# Side-chain swaps in a nanobody against a DUF6416 protein

The target is a DUF6416 domain-containing protein from Saccharomonospora.

Target sequence, possibly a single domain of the protein: MFADDDPVWEQHSGGRGHRDRPEWRCPDDLALAETFYGTVRGRAKVFLDVLIDHPGILLGVTDLHHLTGEDAFGTRRSVAGVVSGLHRAHRDSGRRYPFHWWGGDFVCYGMKPGVAELFRRAREGGAA

Starting nanobody, numbered sequentially along the chain: EVQLVESGGGLVQAGGSLRLSCVASGIDIEYNFLAWYRQPPGNERDWVATIIRDFIFYADSVKGRFTVSRDNAKNTLYLQMNSLEPEDTATYYCWDDDNDIWGQGTLVTVSS

Computed backbone of the complex, before any changes:
């Protein structure tokens, strides 16, 4: 598990939407996280839930496929397609993506523990 | 300046084994995000494996047959390739994700 301040989160952070926006702040961005989480649907929400539940852990395609049991997570291309379902929520949030990815061709994904805690609260608050 | 130099390629029979090396300079291989890619003749580069600190990820086509390791004292990344198949024939490249630097490649030919 990588801590929030581990260099890993800044060493290889890909994607232009990743670095040009402010990070998610726990607890200050809770309302924004609730809106983000509530907007995301389908397999994109399944993807988020897996990352929220594995804070600070890097998950590859095989890990995502195993944890979800869904064929949509069976290849790097199909996972990238699932992740694209977050585009509108990300665009509207004014924040970085709540997760990171690595390896040029989207080899693995991870969520900082602090961001995972923020989204865990957002998910639970919506269920209350 | 970051440089990566692959070696260990050659001709091998199907079912055989081969170990590739990627010697790095200008970086500390222990902490950098490194990958192996391969380019089959007439095709695009395909991802093979990535090592990120304590995490190692493999493409489905090589999982169980290929193993990535590091020797920090030699600043060298390895790709151990077992149970080779003709479909593994390619030029193999080492890539440093941190600096976006590629090695020159080493050719592996697997004959049937």
């Amino acid at each position: 598990m990588f801590a929030d301040d581990d260099p890993v989160w800044e060493q290889h952070s890909g994607g232009r939407g990743h670095r040009d926006r402010p990070e998610w702040r726990c607890p200050d961005d809770l309302a924004l996280a609730e809106t983000f989480y509530g907007t995301v649907r389908g397999r994109a929400k399944v993807f988020l839930d897996v990352l929220i539940d594995h804070p600070g852990i890097l998950l590859g395609v095989t890990d995502l496929h195993h944890l979800t049991g869904e064929d949509a997570f069976g290849t790097r291309r199909s996972v990238a397609g699932v992740v694209s379902g977050l585009h509108r929520a990300h665009r509207d949030s004014g924040r970085r993506y709540p997760f990171h990815w690595w390896g040029g061709d989207f080899v693995c994904y991870g969520m900082k523990p602090g961001v995972a805690e923020l989204f865990r609260r957002a998910r639970e608050g919506g269920a209350a | 300046e970051v440089q990566l130099v692959e070696s260990g390629g050659g001709l091998v029979q199907a079912g055989g084994s081969l170990r590739l090396s990627c010697v790095a300079s200008g970086i500390d291989i222990e902490y950098n995000f490194l990958a192996w890619y391969r380019q089959p003749p007439g095709n695009e580069r395909d991802w093979v494996a990535t090592i990120i600190r304590d995490f190692i990820f493999y493409a489905d086509s090589v999982k169980g047959r290929f193993t990535v390791s590091r020797d920090n004292a030699k600043n060298t990344l390895y790709l151990q390739m077992n149970s080779l198949e003709p479909e593994d024939t390619a030029t193999y490249y080492c890539w440093d994700d941190d600096n976006d630097i590629w090695g020159q490649g080493t050719l592996v030919t697997v004959s049937s």

Every structure here, and every verdict on whether a swap helps, harms or maintains binding, comes from computation rather than measurement.

Variant 1. F57M replaces an aromatic ring in the binder's CDR2 with a flexible methionine. The starting design, which is the running best for now, has no reliable placement on the target, so Phe57 has no known partners. Computed binding goes down. The variant cannot be placed reliably either, leaving no contacts to explain the decline.

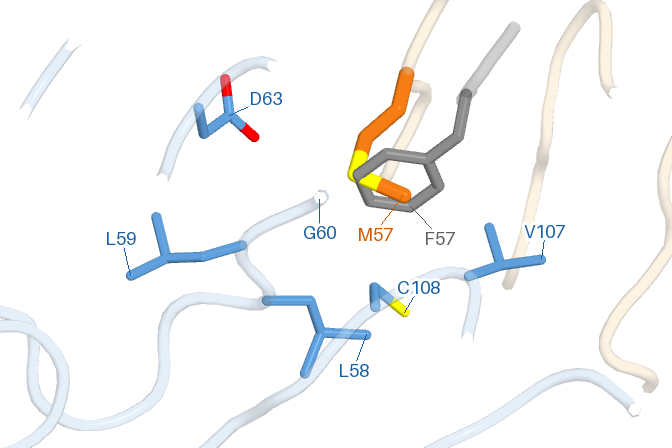
F57M near target Leu58, Gly60, Val107 and Cys108, with the old side chain gray, the new one orange and target residues blue, as in all close-ups. Dashes in these pictures mark polar contacts in a single prediction; some don't hold up in repeat predictions, and the text doesn't count them.

Variant 2. R53Q/F57M repeats the methionine swap and also trades a positive charge in CDR2 for a neutral amide. Neither original residue has contacts that can be trusted. The pair is predicted to weaken binding. Its position on the target stays uncertain, and since F57M is unfavorable alone, the glutamine's share is unclear.

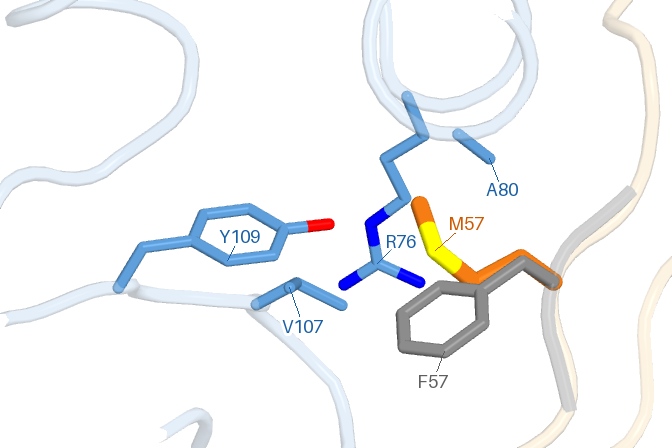
F57M with the designs superimposed, showing target Arg76, Ala80, Val107 and Tyr109.

Variant 3. D97R turns a short acidic side chain in CDR3 into a long basic one. What Asp97 touches in the starting design is unknown. This variant comes out behind in the prediction. Reversing the charge yields no dependable binding mode, so the cause remains open.

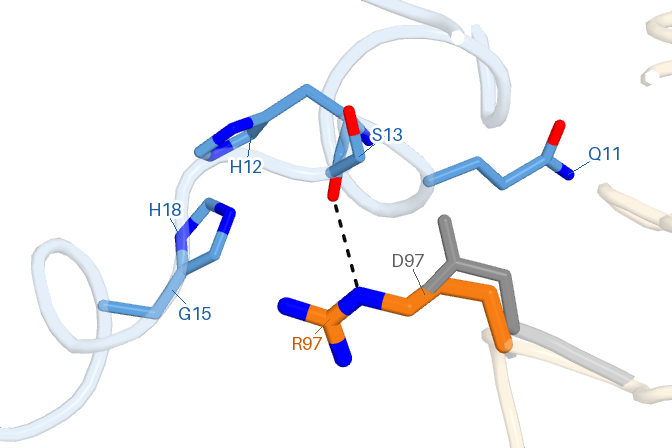
D97R with the designs superimposed, showing target Gln11, His12, Ser13 and His18.

Variant 4. F57I/W95F puts a branched aliphatic side chain in CDR2 and a smaller ring in CDR3, again at positions with no established partners. Together the swaps are expected to reduce affinity. The model still finds no convincing fit and cannot apportion the loss. The starting design remains the running best.

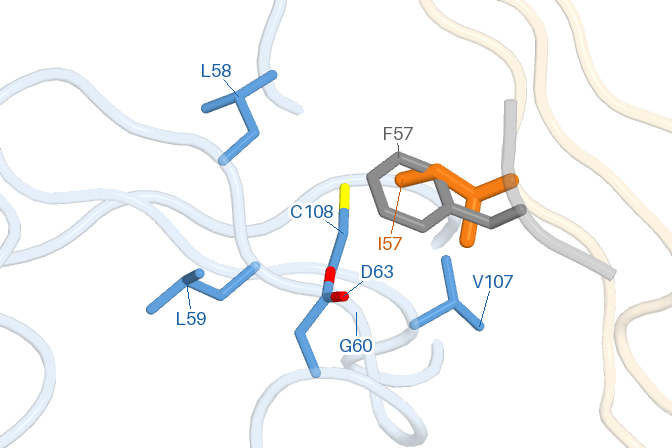
F57I near target Leu58, Gly60, Val107 and Cys108.

Variant 5. F55Y/D97N adds a hydroxyl to a CDR2 ring and neutralizes a CDR3 charge; neither old residue has defined contacts. Computed binding is about level, and the swaps are not kept. A binding mode does emerge, however. Binder Tyr55 lies against target Phe2, Ile57 and Leu58, while Asn97 grazes target His12, Ser13, Gly103 and Gly104. This suggests a hydrophobic patch for CDR2 and a more polar one for CDR3.

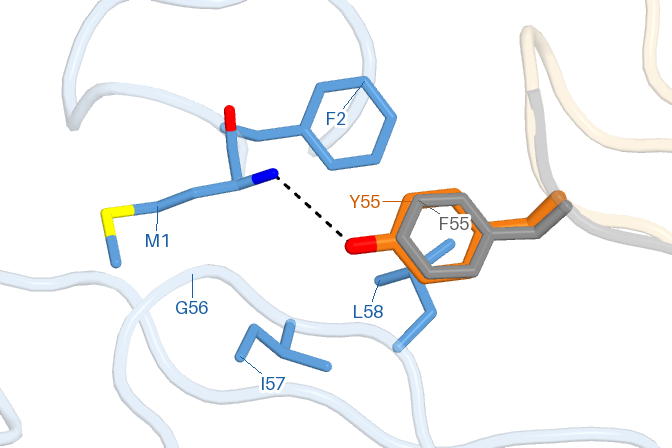
F55Y beside target Phe2, Ile57 and Leu58.

Variant 6. D97E lengthens the starting design's unplaced CDR3 aspartate by one methylene while keeping its charge. Computed binding goes up, making this the running best. Binder Glu97 rests against target Gly103 and hydrogen-bonds to its backbone. Glycine leaves the main chain accessible, and the extra reach plausibly lets the carboxylate get to it.

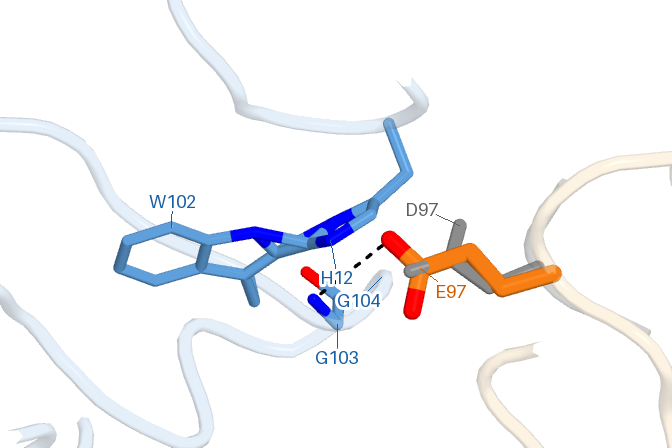
D97E beside target His12, Trp102, Gly103 and Gly104.

Variant 7. R53H shortens a CDR2 residue whose contacts are now visible: binder Arg53 leans on target Phe2 and forms a salt bridge with target Asp6. The swap is predicted to weaken binding sharply. The nanobody loses its defined position. Histidine is shorter and mostly uncharged at neutral pH, so it probably cannot sustain the ion pair.

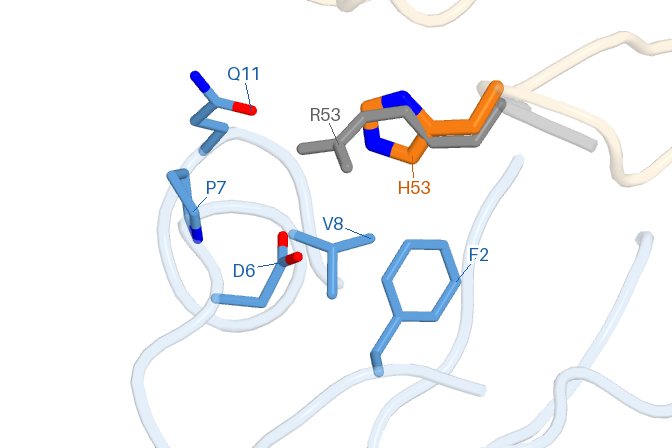
R53H with the designs superimposed, showing target Phe2, Asp6 and Val8.

Variant 8. D98T removes a negative charge from CDR3, where Asp98 only brushes target Gln11 and His12. Predicted affinity is essentially unchanged, and the running best stands. Thr98 keeps a faint contact with Gln11. The position seems peripheral enough to accept either small polar side chain.

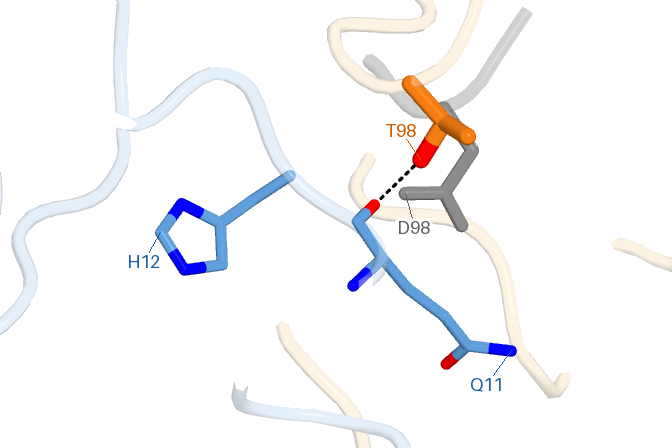
D98T near target Gln11 and His12.

Variant 9. R53I offers a purely hydrophobic replacement for the binder arginine that touches target Phe2 and pairs with target Asp6. It comes out far behind in the prediction. No reliable fit remains. Isoleucine might suit a phenyl ring but offers nothing to an aspartate, which, together with the histidine result, points to charge and reach as the requirements here.

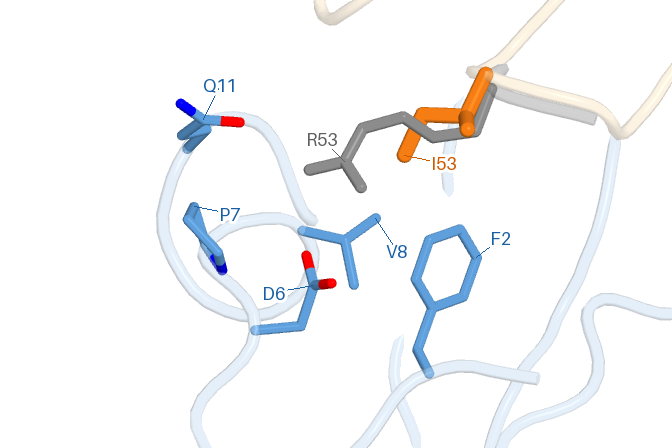
R53I with the designs superimposed, showing target Phe2, Asp6 and Val8.

Variant 10. I52P introduces proline into CDR2, at a residue that lightly touches target Val8 and Leu58. Computed binding goes down steeply. The complex is no longer modelled with confidence. Such light contacts hardly account for so large a loss; proline, which restricts the backbone and lacks an amide hydrogen, may distort the loop that carries Arg53.

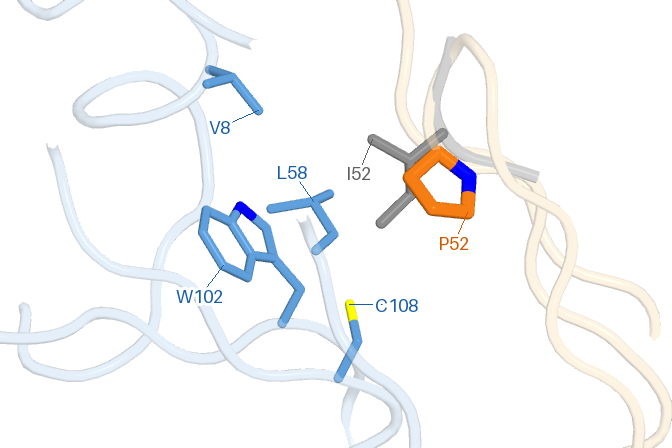
I52P with the designs superimposed, showing target Val8, Leu58 and Trp102.

Variant 11. Y31A/D100K trims a CDR1 tyrosine that just reaches target Gln11 and reverses the charge of a CDR3 aspartate with no persistent target contact. The pair is expected to enhance affinity greatly, and it joins D97E in the running best. Neither new residue touches the target steadily, and binder Glu97 even loses its packing and hydrogen bond with target Gly103. The contacts do not explain the gain. Altered loop shape or overall charge could contribute, but neither swap can be credited separately.

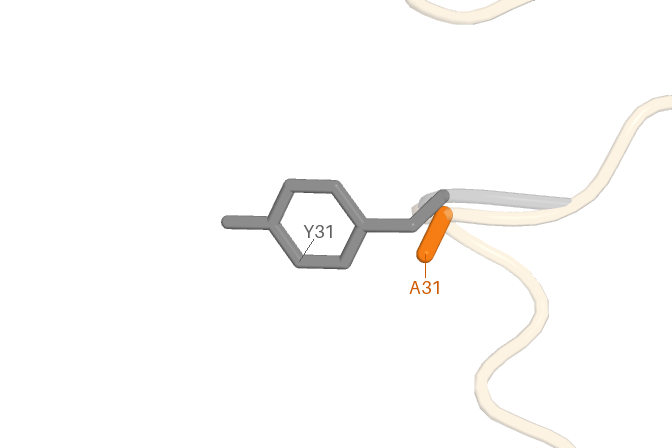
Y31A, with no target residue close enough to be drawn.

Variant 12. I52W/D98S enlarges binder Ile52, now nestled against target Leu58 and Trp102, and shrinks Asp98, which skims target Gln11. The variant falls far behind in the prediction. It has no trustworthy placement. Because position 98 tolerated threonine, crowding by the large indole at 52 is the likelier cause, though the swaps are not separated.

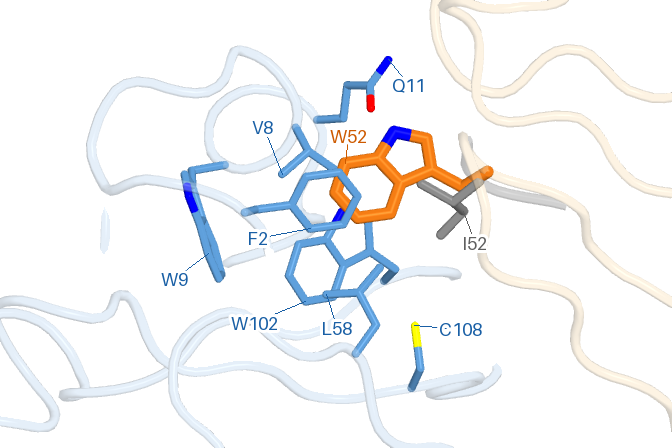
I52W with the designs superimposed, showing target Val8, Leu58, Trp102 and Cys108.

Variant 13. F57V shrinks the CDR2 ring that, in the running best, covers target Leu58, Gly60, Val107 and Cys108. A large drop in affinity is predicted. Binder Val57 reaches only Val107. Nearby, binder Phe55 gives up target Phe2 and Ile57 and picks up Cys108, while Asp98 gains contact with target His12. Valine appears too small to cover the patch, and the rearrangement does not compensate.

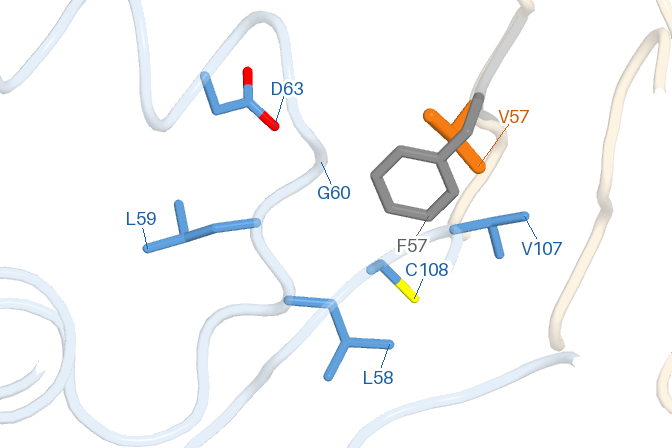
F57V beside target Leu58, Gly60, Val107 and Cys108.

Variant 14. F57Y keeps the ring over those same four target residues and adds a hydroxyl. Computed binding goes down by a wide margin. Tyr57 still lies on Gly60, Val107 and Cys108, but now hydrogen-bonds to the Leu58 backbone instead of packing against that residue. Binder Phe55 loses target Ile57 and Leu58, and binder Phe33 moves from target Gly103 to Val8 and Gln11. Accommodating the hydroxyl seems to cost more in surrounding packing than the new bond repays.

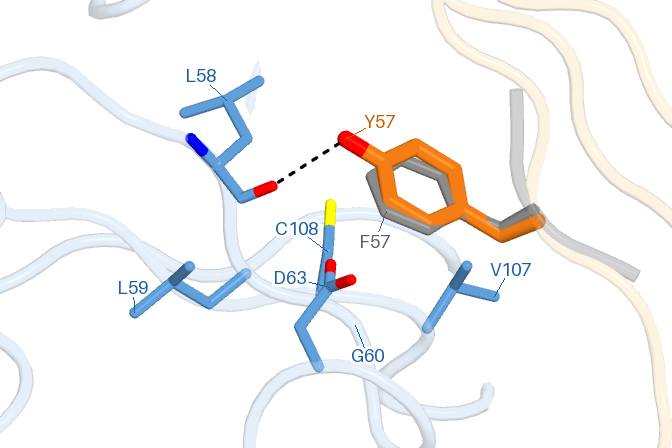
F57Y beside target Leu58, Leu59, Gly60, Val107 and Cys108.

Variant 15. F55Y, this time alone, adds a hydroxyl to the CDR2 ring that sits on target Phe2, Ile57 and Leu58. It is predicted to strengthen binding and is carried into the running best. Tyr55 keeps Phe2 and Leu58 and makes no new hydrogen bond to the target, so the contacts give no clear reason. Its hydroxyl may simply suit a partly exposed site. The level result in variant 5 came with a second swap and a different background.

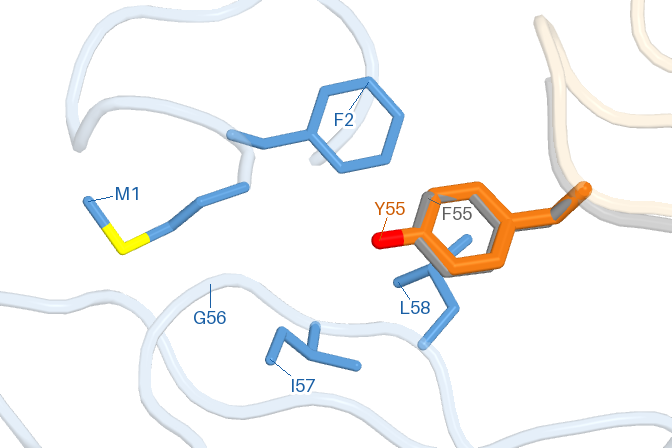
F55Y beside target Met1, Phe2, Ile57 and Leu58.

Variant 16. F33M/E97N changes a CDR1 ring that rests on target Trp102 and Gly103, along with the CDR3 glutamate, now only grazing target Gly103 and Gly104. Computed binding holds roughly steady, so neither swap is adopted. Met33 meets target His12 and Trp102, Asn97 brushes Gly103, and binder Ile52 gains contact with His12. Target Gln11 loses a hydrogen bond from the backbone of binder Ala31 and its packing with binder Asp98. The gains and losses may roughly cancel.

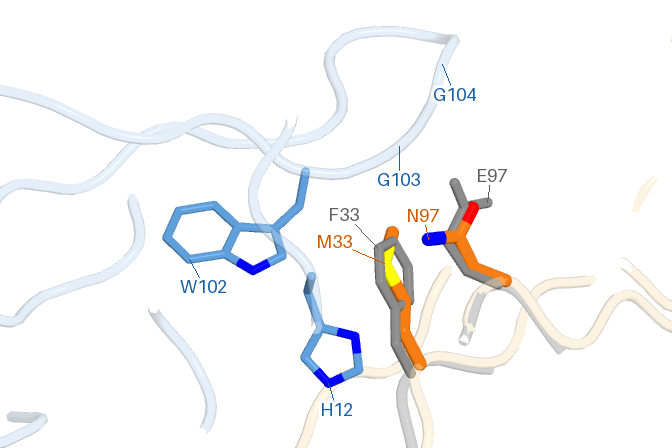
F33M/E97N near target His12, Trp102, Gly103 and Gly104.

Variant 17. D28T/F33P makes two swaps in CDR1: Asp28 has no lasting target contact, and Phe33 lies against target Trp102 and Gly103. The pair comes out ahead in the prediction and becomes part of the running best. Thr28 remains off the interface, while Pro33 fits against target Gln11 and Trp102. Binder Glu97 gains hydrogen bonds to the backbones of target Ser13 and Gly103, although binder Tyr37 and Asp98 lose theirs to target Asp105 and Gln11, respectively. A compact proline may give Glu97 room to settle, but a contribution from D28T cannot be excluded.

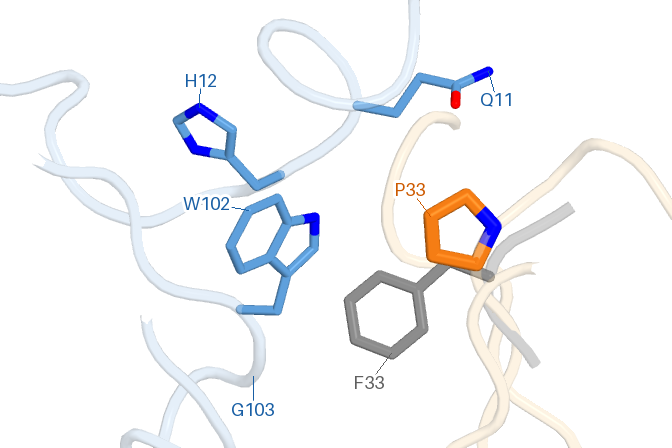
F33P beside target Gln11, His12, Trp102 and Gly103.

Variant 18. I52T/F57D makes two hydrophobic CDR2 positions polar. Ile52 contacts target Leu58 and Trp102, and Phe57 spans target Leu58, Gly60, Val107 and Cys108. The combination is expected to reduce affinity severely. The modelled complex loses its definition. Both swaps remove nonpolar surface, and burying an aspartate on this patch would probably be costly, though their individual effects are unknown.

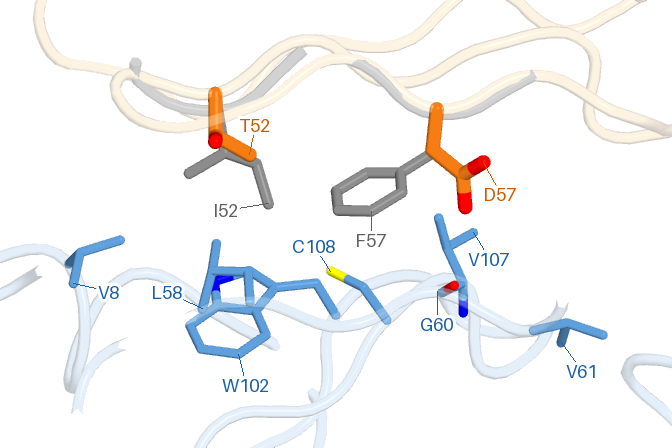
I52T/F57D with the designs superimposed, showing target Leu58, Gly60, Trp102, Val107 and Cys108.

Variant 19. R53N/Y55F replaces the arginine that engages target Phe2 and Asp6 and removes the hydroxyl from Tyr55, here touching target Phe2, Ile57 and Leu58. Computed binding goes down drastically. Once more the nanobody has no dependable placement. Earlier designs docked with Phe55, whereas both single swaps of Arg53 abolished a defined fit, so losing the salt bridge is probably the larger problem.

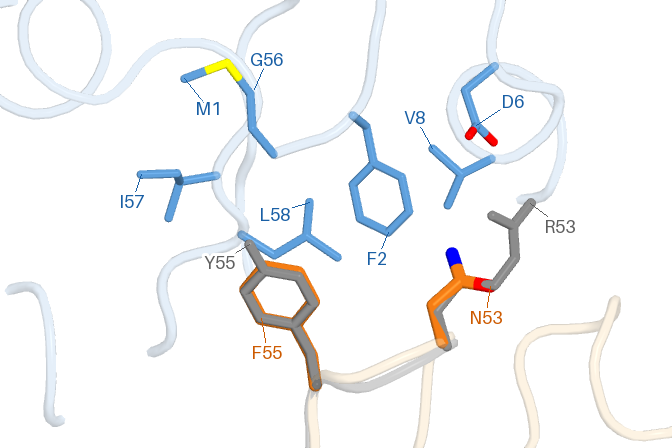
R53N/Y55F with the designs superimposed, showing target Phe2, Asp6, Ile57 and Leu58.

The best design overall is variant 17, carrying D28T/Y31A/F33P/F55Y/D97E/D100K. It is predicted to bind far better than the starting nanobody, and its interface is modelled with confidence.

Final sequence: EVQLVESGGGLVQAGGSLRLSCVASGITIEANPLAWYRQPPGNERDWVATIIRDYIFYADSVKGRFTVSRDNAKNTLYLQMNSLEPEDTATYYCWDEDNKIWGQGTLVTVSS

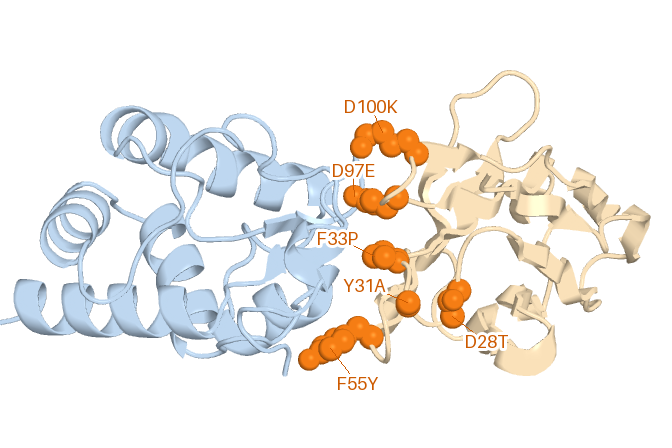
The final complex, with the target pale blue, the binder pale orange and side chains that differ from the start as orange spheres.

Against this target, the predictions favor a hydrophobic CDR2 with one well-placed positive charge. Binder position 57 is best served by phenylalanine, covering target Leu58, Gly60, Val107 and Cys108. Position 52 suits a medium-sized aliphatic residue, isoleucine, against target Leu58 and Trp102, and position 55 prefers tyrosine over target Phe2, Ile57 and Leu58. Position 53 calls for arginine, which pairs with target Asp6 while leaning on Phe2.

Beside this core, the predictions favor glutamate at binder position 97, where it packs against target His12 and Trp102 and hydrogen-bonds to Ser13 and the Gly103 backbone. Proline at 33 fits against target Gln11 and Trp102, while Asp98, also touching Gln11, seems replaceable by threonine. Thr28, Ala31 and Lys100 are worth retaining, although they arrived in paired swaps and their roles are unexplained. The binder's framework adds support that no swap tests: Trp47 on target Arg76 and Val107, and Lys63 hydrogen-bonded to target Thr62. Thr50 in CDR2, also untested, touches Val107.

The predictions argue against shortening or neutralizing binder Arg53, shrinking Phe57 or giving it a polar group, and placing arginine at 97 or proline at 52. Bulky or polar replacements at 52 also look risky, on the weaker evidence of paired swaps. Above all, they favor preserving the CDR2 packing, even when a swap offers an extra hydrogen bond.